Nanobody mutations against a MarR family transcriptional regulator from Actinomycetes

Target sequence: MSEGEPAYDGDGGGAGGGDGTGVVDRILTDWRRERPDLDVSALAIVGRLSFVAENIVGPAGVRAVERHGIGRGDFDVLATLRRVGTPYTLSPSVLSAELMMSRAGMTKRLDRLEQGGLVERSLDAEDRRSFRVALTDRGRQVVDAALTDLTADLSALVSELTADERDGLDRALGALLRAATRPNHPGGG

Starting nanobody, numbered sequentially along the chain: DVQLVESGGGSVQAGGSLRLSCAASGRTPLINAMAWFRQAPGKEREFVVAINLKTGKTSYADSVKGRFTISVDNAKDTVYLQMNSLKPEDTAVYYCAAKIEIEVLGLHTTYWGLGTQVTVSS

This is the structural model for those sequences.
Amino acid sequence: MSEGEPAYDGDGGGAGGGDGTGVVDRILTDWRRERPDLDVSALAIVGRLSFVAENIVGPAGVRAVERHGIGRGDFDVLATLRRVGTPYTLSPSVLSAELMMSRAGMTKRLDRLEQGGLVERSLDAEDRRSFRVALTDRGRQVVDAALTDLTADLSALVSELTADERDGLDRALGALLRAATRPNHPGGG
Amino acid sequence: DVQLVESGGGSVQAGGSLRLSCAASGRTPLINAMAWFRQAPGKEREFVVAINLKTGKTSYADSVKGRFTISVDNAKDTVYLQMNSLKPEDTAVYYCAAKIEIEVLGLHTTYWGLGTQVTVSS
Repeated sequence: MSEGEPAYDGDGGGAGGGDGTGVVDRILTDWRRERPDLDVSALAIVGRLSFVAENIVGPAGVRAVERHGIGRGDFDVLATLRRVGTPYTLSPSVLSAELMMSRAGMTKRLDRLEQGGLVERSLDAEDRRSFRVALTDRGRQVVDAALTDLTADLSALVSELTADERDGLDRALGALLRAATRPNHPGGG
Repeated sequence: DVQLVESGGGSVQAGGSLRLSCAASGRTPLINAMAWFRQAPGKEREFVVAINLKTGKTSYADSVKGRFTISVDNAKDTVYLQMNSLKPEDTAVYYCAAKIEIEVLGLHTTYWGLGTQVTVSS
């Protein structure tokens, strides 16, 4: 048996991504050796995609919210209020629907956010048994700053690509999304 | 797109049972969570129960704990709501919901069924 496949490392060795690219290639080298019956070329592509998503993009999202003293669950509530537009107000029942939380879980979250000055609650003029939840000015500033930081971090990442690389990646990801999200049969139960 | 079709609604006497089904079709592999909500006449839609399809974790509204049980089929395309010990205040249109989320951006979309009527007579 002749030599195995060439190294799957296409980065040229200089692009700062050597650890990420090299790790995937090293893993695949082992499996090309131990399971030569398998075509592992798709695993190289998916492995790089997974590595970027989990080790670069995911942590950027975490940093963007934690930098402002909030957790992901806090951000989810603030972002939901923010995206509905002025006056950034929803009922706890609508928030529960959007975030798929129980009312008890939502109440606990809203208690913390109000204690932190990020939201405020008031009784609904139409139904005094329910509350309306609104972003405060500080809450709006916090969620907007987190979105700005996330966007800046992601833009910096994308700017490391050439125009051709960016366009090619966007087309390829679009194609994968269309393929993976084609309709399935309804579940039979 | 995701489509949700509820079934199993109807009329029962207080203390009775019903089992609701929600069949999901379309781009179902992307669904992160499924839930039941309900809306009584003149009231806002309210949370009943949710299940995280990745972890299996469930969350119930206090008003239904111990009486209602959510489950999913093996393919995770259908969610069920077993409703026992029904009360007149459980009367509502029950809606199935499914959530797809782009986690890193905190963006999500929620799909809703058309609902199924549950009526509990005293």

All structures and changes in binding described here were predicted by computer, not measured.

1. Mutating Pro29 to Val in CDR1 left the modelled interface about as good as before. Proline had grazed target Ala180, while valine rested against target Thr181. That small nonpolar contact brought no clear gain, so the starting design stayed.

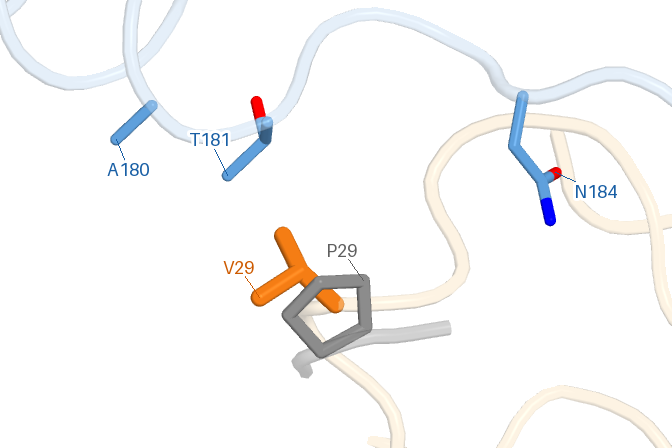
Pro29 to Val near target Ala180 and Thr181, with the old side chain gray, the new one orange and target residues blue. The close-ups each come from a single predicted structure, whose polar contacts are dashed; the text goes by what most predictions agree on, which may be fewer bonds.

2. Lys99 to Arg and Val104 to Ile, both in CDR3, were computed to be neutral together. Arginine kept lysine's contact with target Met100 and hydrogen-bonded to the target backbone at Glu98 and Leu99. Isoleucine reached beyond target Val57 to Gly61, Leu150 and Leu154. The richer contacts don't explain the flat result, and neither mutation was kept.

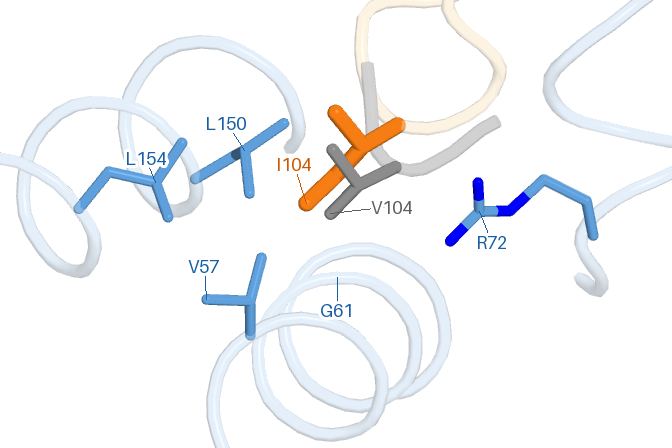
Val104 to Ile with target Val57, Gly61, Leu150 and Leu154.

3. With Gly106 to Ser in CDR3, the modelled interface improved. Glycine had only skimmed target Phe75 and Asp76. Serine lay against Phe75 and hydrogen-bonded to Asp76 and Arg72, so a small hydroxyl side chain seems well suited to this partly charged spot. This became the best design so far.

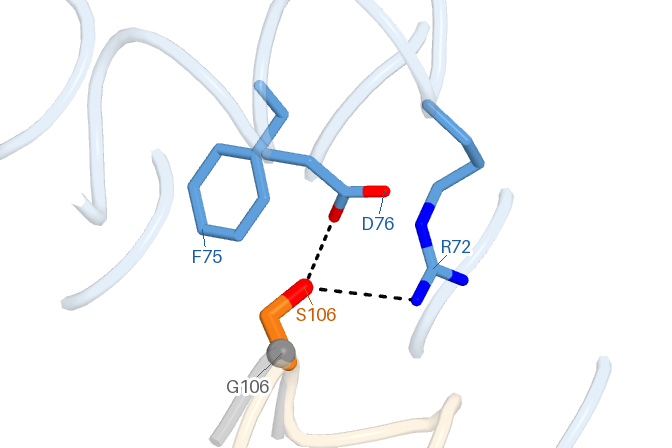
Gly106 to Ser with target Arg72, Phe75 and Asp76.

4. Gly26 to Asp, Ala50 to Leu, Glu103 to Ile and Val104 to Asn were together computed to be unfavorable, and were dropped. Asp26 remained peripheral, and Ile103 kept the backbone hydrogen bond to target Arg72. Leu50 reached target Met100, but binder Ala35 lost it. Polar Asn104 gave up valine's hydrophobic contact with target Val57, one plausible cost.

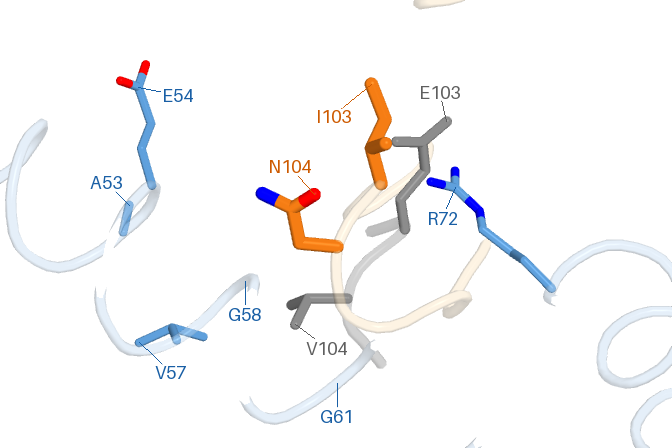
Val104 to Asn and Glu103 to Ile near target Val57, Gly58 and Arg72.

5. Val104 to Ile with Thr109 to Glu gave what was expected to be a much stronger binder, now the best design so far. Isoleucine again spanned target Val57, Gly61, Leu150 and Leu154, a good match for a branched hydrocarbon, and binder Ser106 gained a backbone hydrogen bond to target Arg83. Position 109 had no stable contact with either side chain. Still, Ile104 had been part of a neutral pair in trial 2, so it cannot be given sole credit.

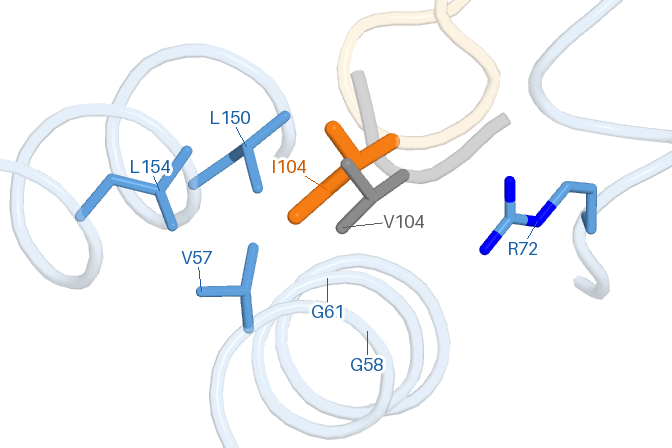
Val104 to Ile among target Val57, Gly61, Leu150 and Leu154.

6. The trial combining Pro29 to Trp, Leu30 to Gln, Ala50 to Asn and His108 to Arg made the modelled interface deteriorate sharply. Trp29 and Asn50 hydrogen-bonded to the target backbone at Ala180 and Met100, respectively, and Arg108 formed a salt bridge with target Asp76. However, Gln30 lost leucine's contact with target Thr181, and histidine's hydrogen bonds to target Glu98 vanished. Those losses may have outweighed the gains, and the set was discarded.

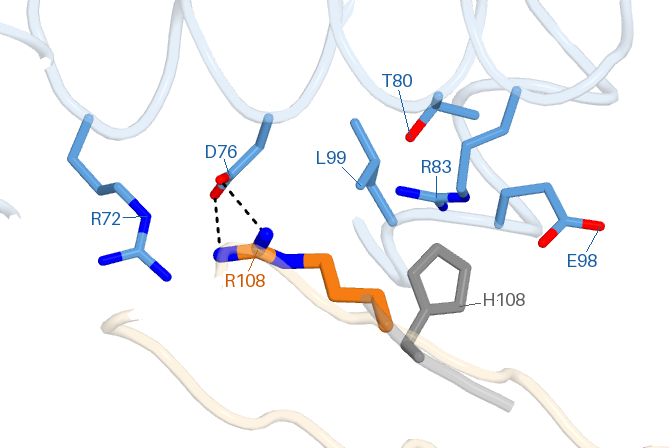
His108 to Arg with target Asp76, Glu98 and Leu99.

7. Ala97 to Thr, Glu101 to Lys, Leu105 to Tyr and Ser106 to Asn were computed to be highly unfavorable as a group, and none was kept. Thr97 stayed marginal, while Tyr105 settled against target Leu147, Leu150 and Leu154. Lys101 turned a repulsion from target Asp76 into a salt bridge, but sat near the positive target Arg72. Asn106 lost serine's hydrogen bond to Asp76, which trial 3 suggests was valuable.

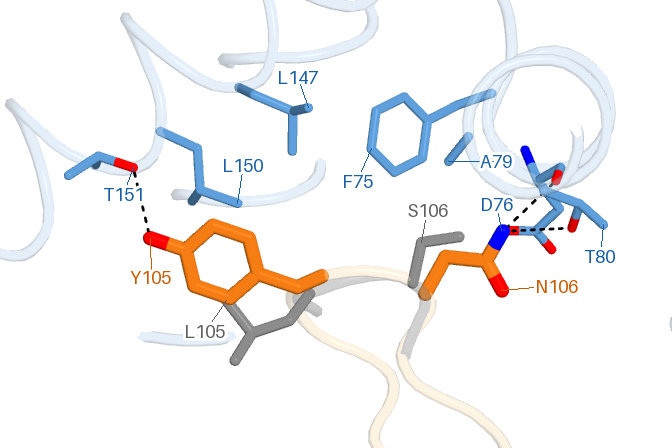
Ser106 to Asn and Leu105 to Tyr near target Phe75, Asp76, Leu147 and Leu150.

8. Asn52 to Asp, Lys57 to Ser, Leu107 to Tyr and His108 to Phe produced no clear change in the modelled interface and were not adopted. The CDR2 positions 52 and 57 stayed clear of the target, and Tyr107 lost leucine's contact with target Arg83. Phe108 traded hydrogen bonds to target Glu98 for packing against Glu98 and Leu99, hinting that a ring can serve here without those bonds.

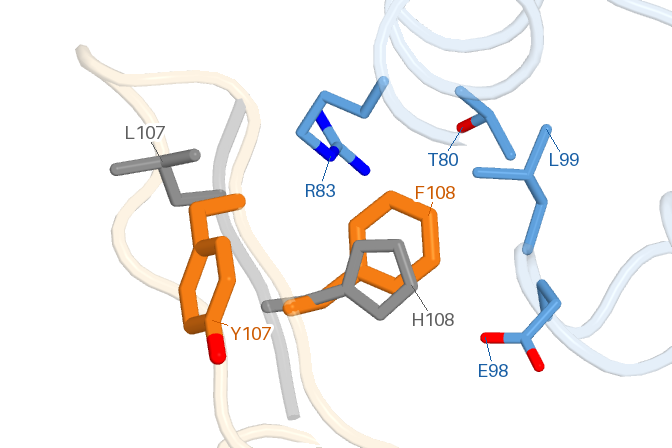
His108 to Phe and Leu107 to Tyr near target Arg83, Glu98 and Leu99.

9. Leu30 to Phe, Met34 to Arg, Ile104 to Asp and Leu107 to Pro yielded a predicted much weaker binder, which was set aside. The complex could not be placed reliably, so its new contacts are unknown. Aspartate would put a charge where isoleucine had met target Val57, Leu150 and Leu154, and proline could distort CDR3 beside target Arg83, but both explanations are conjecture.

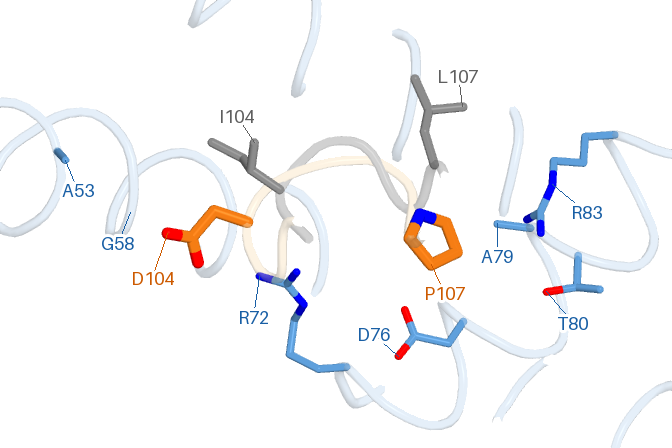
Ile104 to Asp and Leu107 to Pro, with target Gly58, Arg72, Asp76 and Arg83.

10. Arg27 to Lys in CDR1 was computed to make little difference, so arginine stayed. Both long, positive side chains leaned on target Thr181, suggesting that arginine's guanidinium group was dispensable.

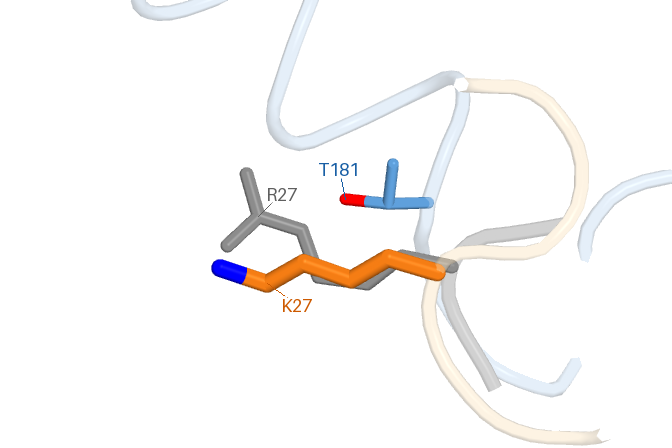
Arg27 to Lys beside target Thr181.

11. After Leu30 to Tyr, Ala50 to Gly, Ala97 to Gly and Leu107 to Trp, the modelled interface deteriorated, and the set was rejected. Tyr30 kept the contact with target Thr181 and added a hydrogen bond to the backbone of target Leu177. Gly50 lost alanine's faint touch on target Met100, and Trp107 mostly withdrew from target Arg83. The glycines may also have loosened the nanobody's fold, though the cause wasn't isolated.

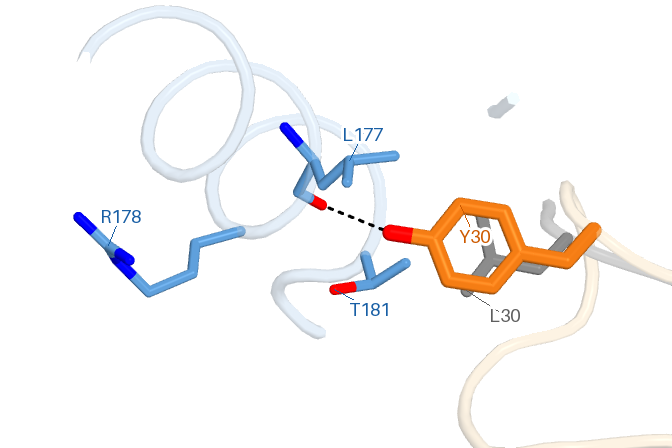
Leu30 to Tyr with target Leu177, Arg178 and Thr181.

12. Arg27 to Leu, Glu103 to Lys, Ile104 to Val and Thr110 to Val were jointly computed to be favorable, and all entered the best design so far. Leu27 maintained contact with target Thr181, and Lys103 retained the backbone hydrogen bond to target Arg72. Val104 held target Val57 and Leu154 but gave up Gly61 and Leu150. Val110 sat against target Glu98, which threonine had only brushed. The added nonpolar surface at 27 and 110 may have helped, but no mutation here was tested alone.

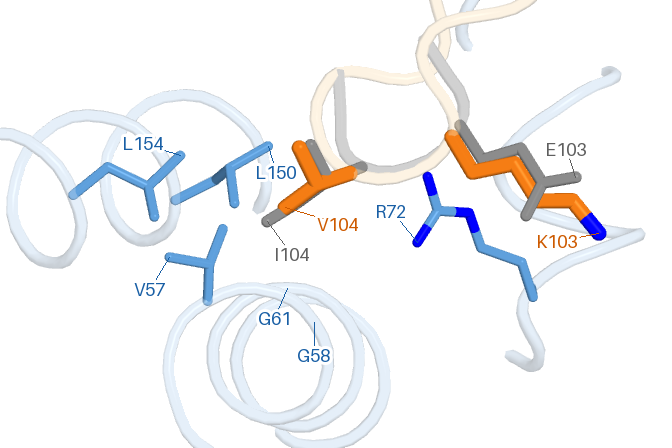
Ile104 to Val and Glu103 to Lys near target Val57, Arg72 and Leu154.

13. A far weaker binder was expected from Leu27 to Ile, Ser59 to Asn, Ala98 to Thr and Ser106 to Gly, so none carried forward. Ile27 still met target Thr181, and Asn59 and Thr98 made only glancing contacts. Gly106 surrendered both the packing against target Phe75 and the hydrogen bond to Asp76. That reverses trial 3, making it the leading suspect.

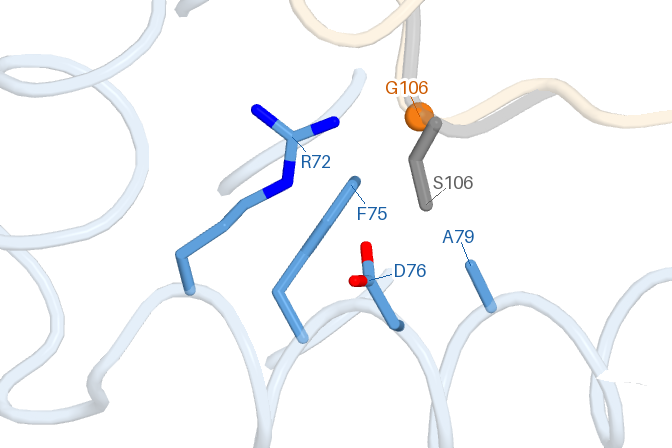
Ser106 to Gly with target Arg72, Phe75, Asp76 and Ala79.

14. Leu107 to Phe left the modelled interface essentially unchanged and was not retained. By now leucine only grazed target Arg83, as did phenylalanine. A salt bridge appeared between binder Glu44 and target Arg103, without evident benefit.

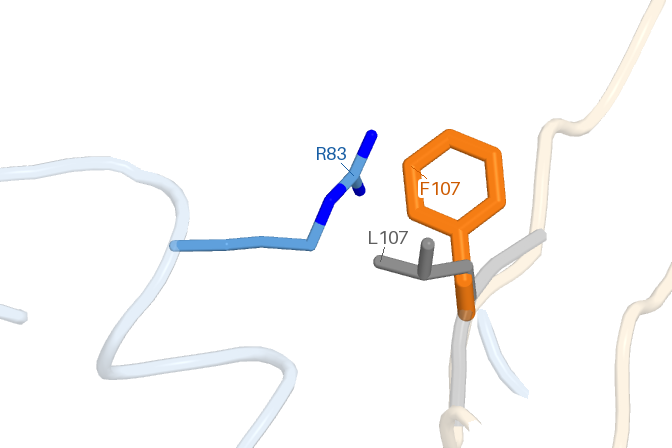
Leu107 to Phe beside target Arg83.

15. Lys103 to Arg was computed to be about neutral, and lysine remained. The backbone hydrogen bond to target Arg72 disappeared, and the new arginine sat close to that like charge. These contacts look poorer and don't account for the unchanged outcome.

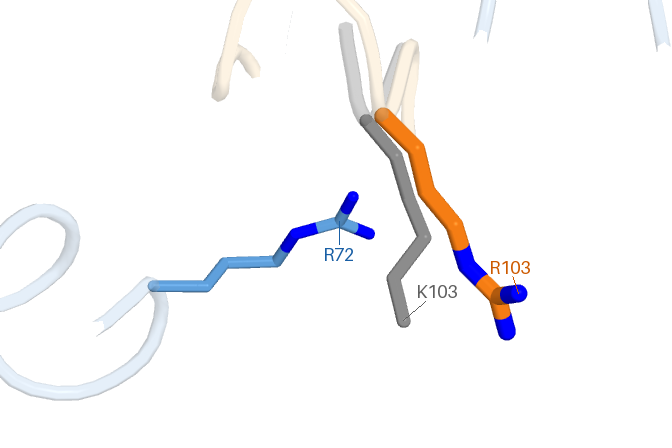
Lys103 to Arg beside target Arg72.

16. Ala50 to Ile plus Val104 to Trp caused a large deterioration of the modelled interface, and both were dropped. Trp104 touched target Val57 and Gly58 but lost Leu154, perhaps because its ring was too bulky. Ile50 pressed against target Met100, while binder Ala35 and Phe47 lost that residue and binder Phe37, Ala97 and Val110 picked it up. This suggests that crowding rearranged the packing.

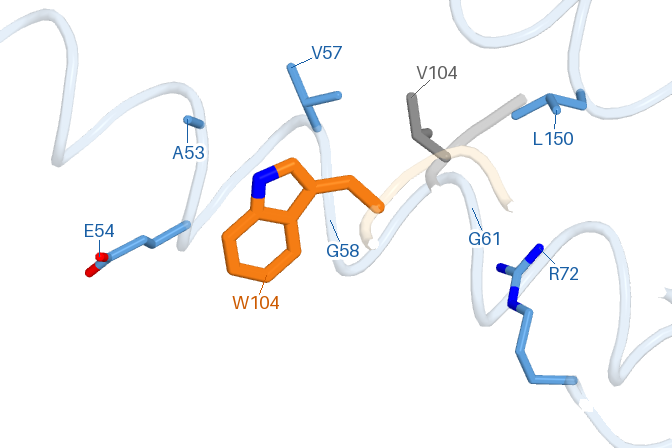
Val104 to Trp near target Val57, Gly58, Gly61 and Leu150.

17. Pro29 to Asp was computed to be unfavorable, so proline stayed. Proline had skimmed target Ala180 and Thr181, and aspartate skimmed only Ala180. That small difference explains little. Since valine was tolerated in trial 1, an unpaired charge seems a likelier problem than lost proline rigidity.

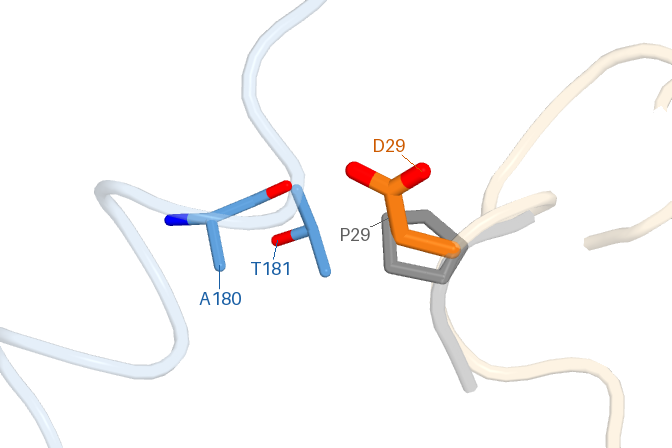
Pro29 to Asp near target Ala180 and Thr181.

The overall best design came from trial 12 and was expected to be a much stronger binder than the start, with a confidently predicted interface. It carried Arg27 to Leu, Glu103 to Lys, Gly106 to Ser, Thr109 to Glu and Thr110 to Val.

Final sequence: DVQLVESGGGSVQAGGSLRLSCAASGLTPLINAMAWFRQAPGKEREFVVAINLKTGKTSYADSVKGRFTISVDNAKDTVYLQMNSLKPEDTAVYYCAAKIEIKVLSLHEVYWGLGTQVTVSS

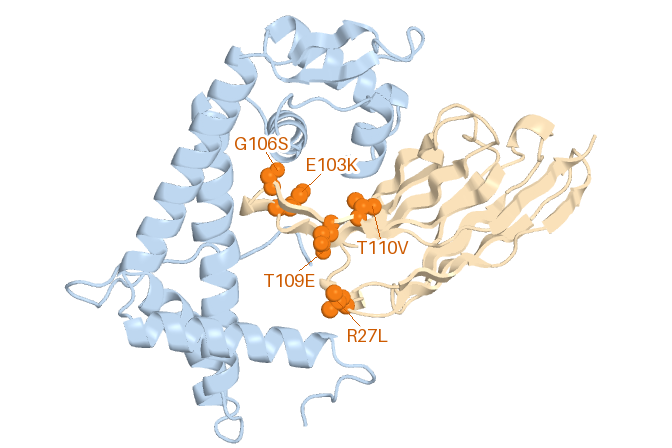
The final complex, with the target pale blue, the binder pale orange and side chains that differ from the start as orange spheres.

For this target, the predictions favor serine at binder position 106, lying against target Phe75 and hydrogen-bonding to Asp76. It was the only mutation to help on its own. At 104 they favor valine or isoleucine facing target Val57 and Leu154. Leucines at binder 27 and 30 cover target Thr181, while binder His108 and Val110 meet target Glu98, with phenylalanine apparently tolerated at 108.

The rest of the modelled interface is mostly nonpolar. Binder Ala35, Phe47 and Lys99 surround target Met100, and framework Phe37 and Trp112 rest on target Ala97. Apart from Lys99, these were never varied.

The predictions argue against aspartate at binder 29. On the looser evidence of combined mutations, they also disfavor polar or very bulky residues at 104, replacing Ser106, and replacing Ala50 beside target Met100. Extra hydrogen bonds or salt bridges often brought no predicted gain, so check what a new contact displaces.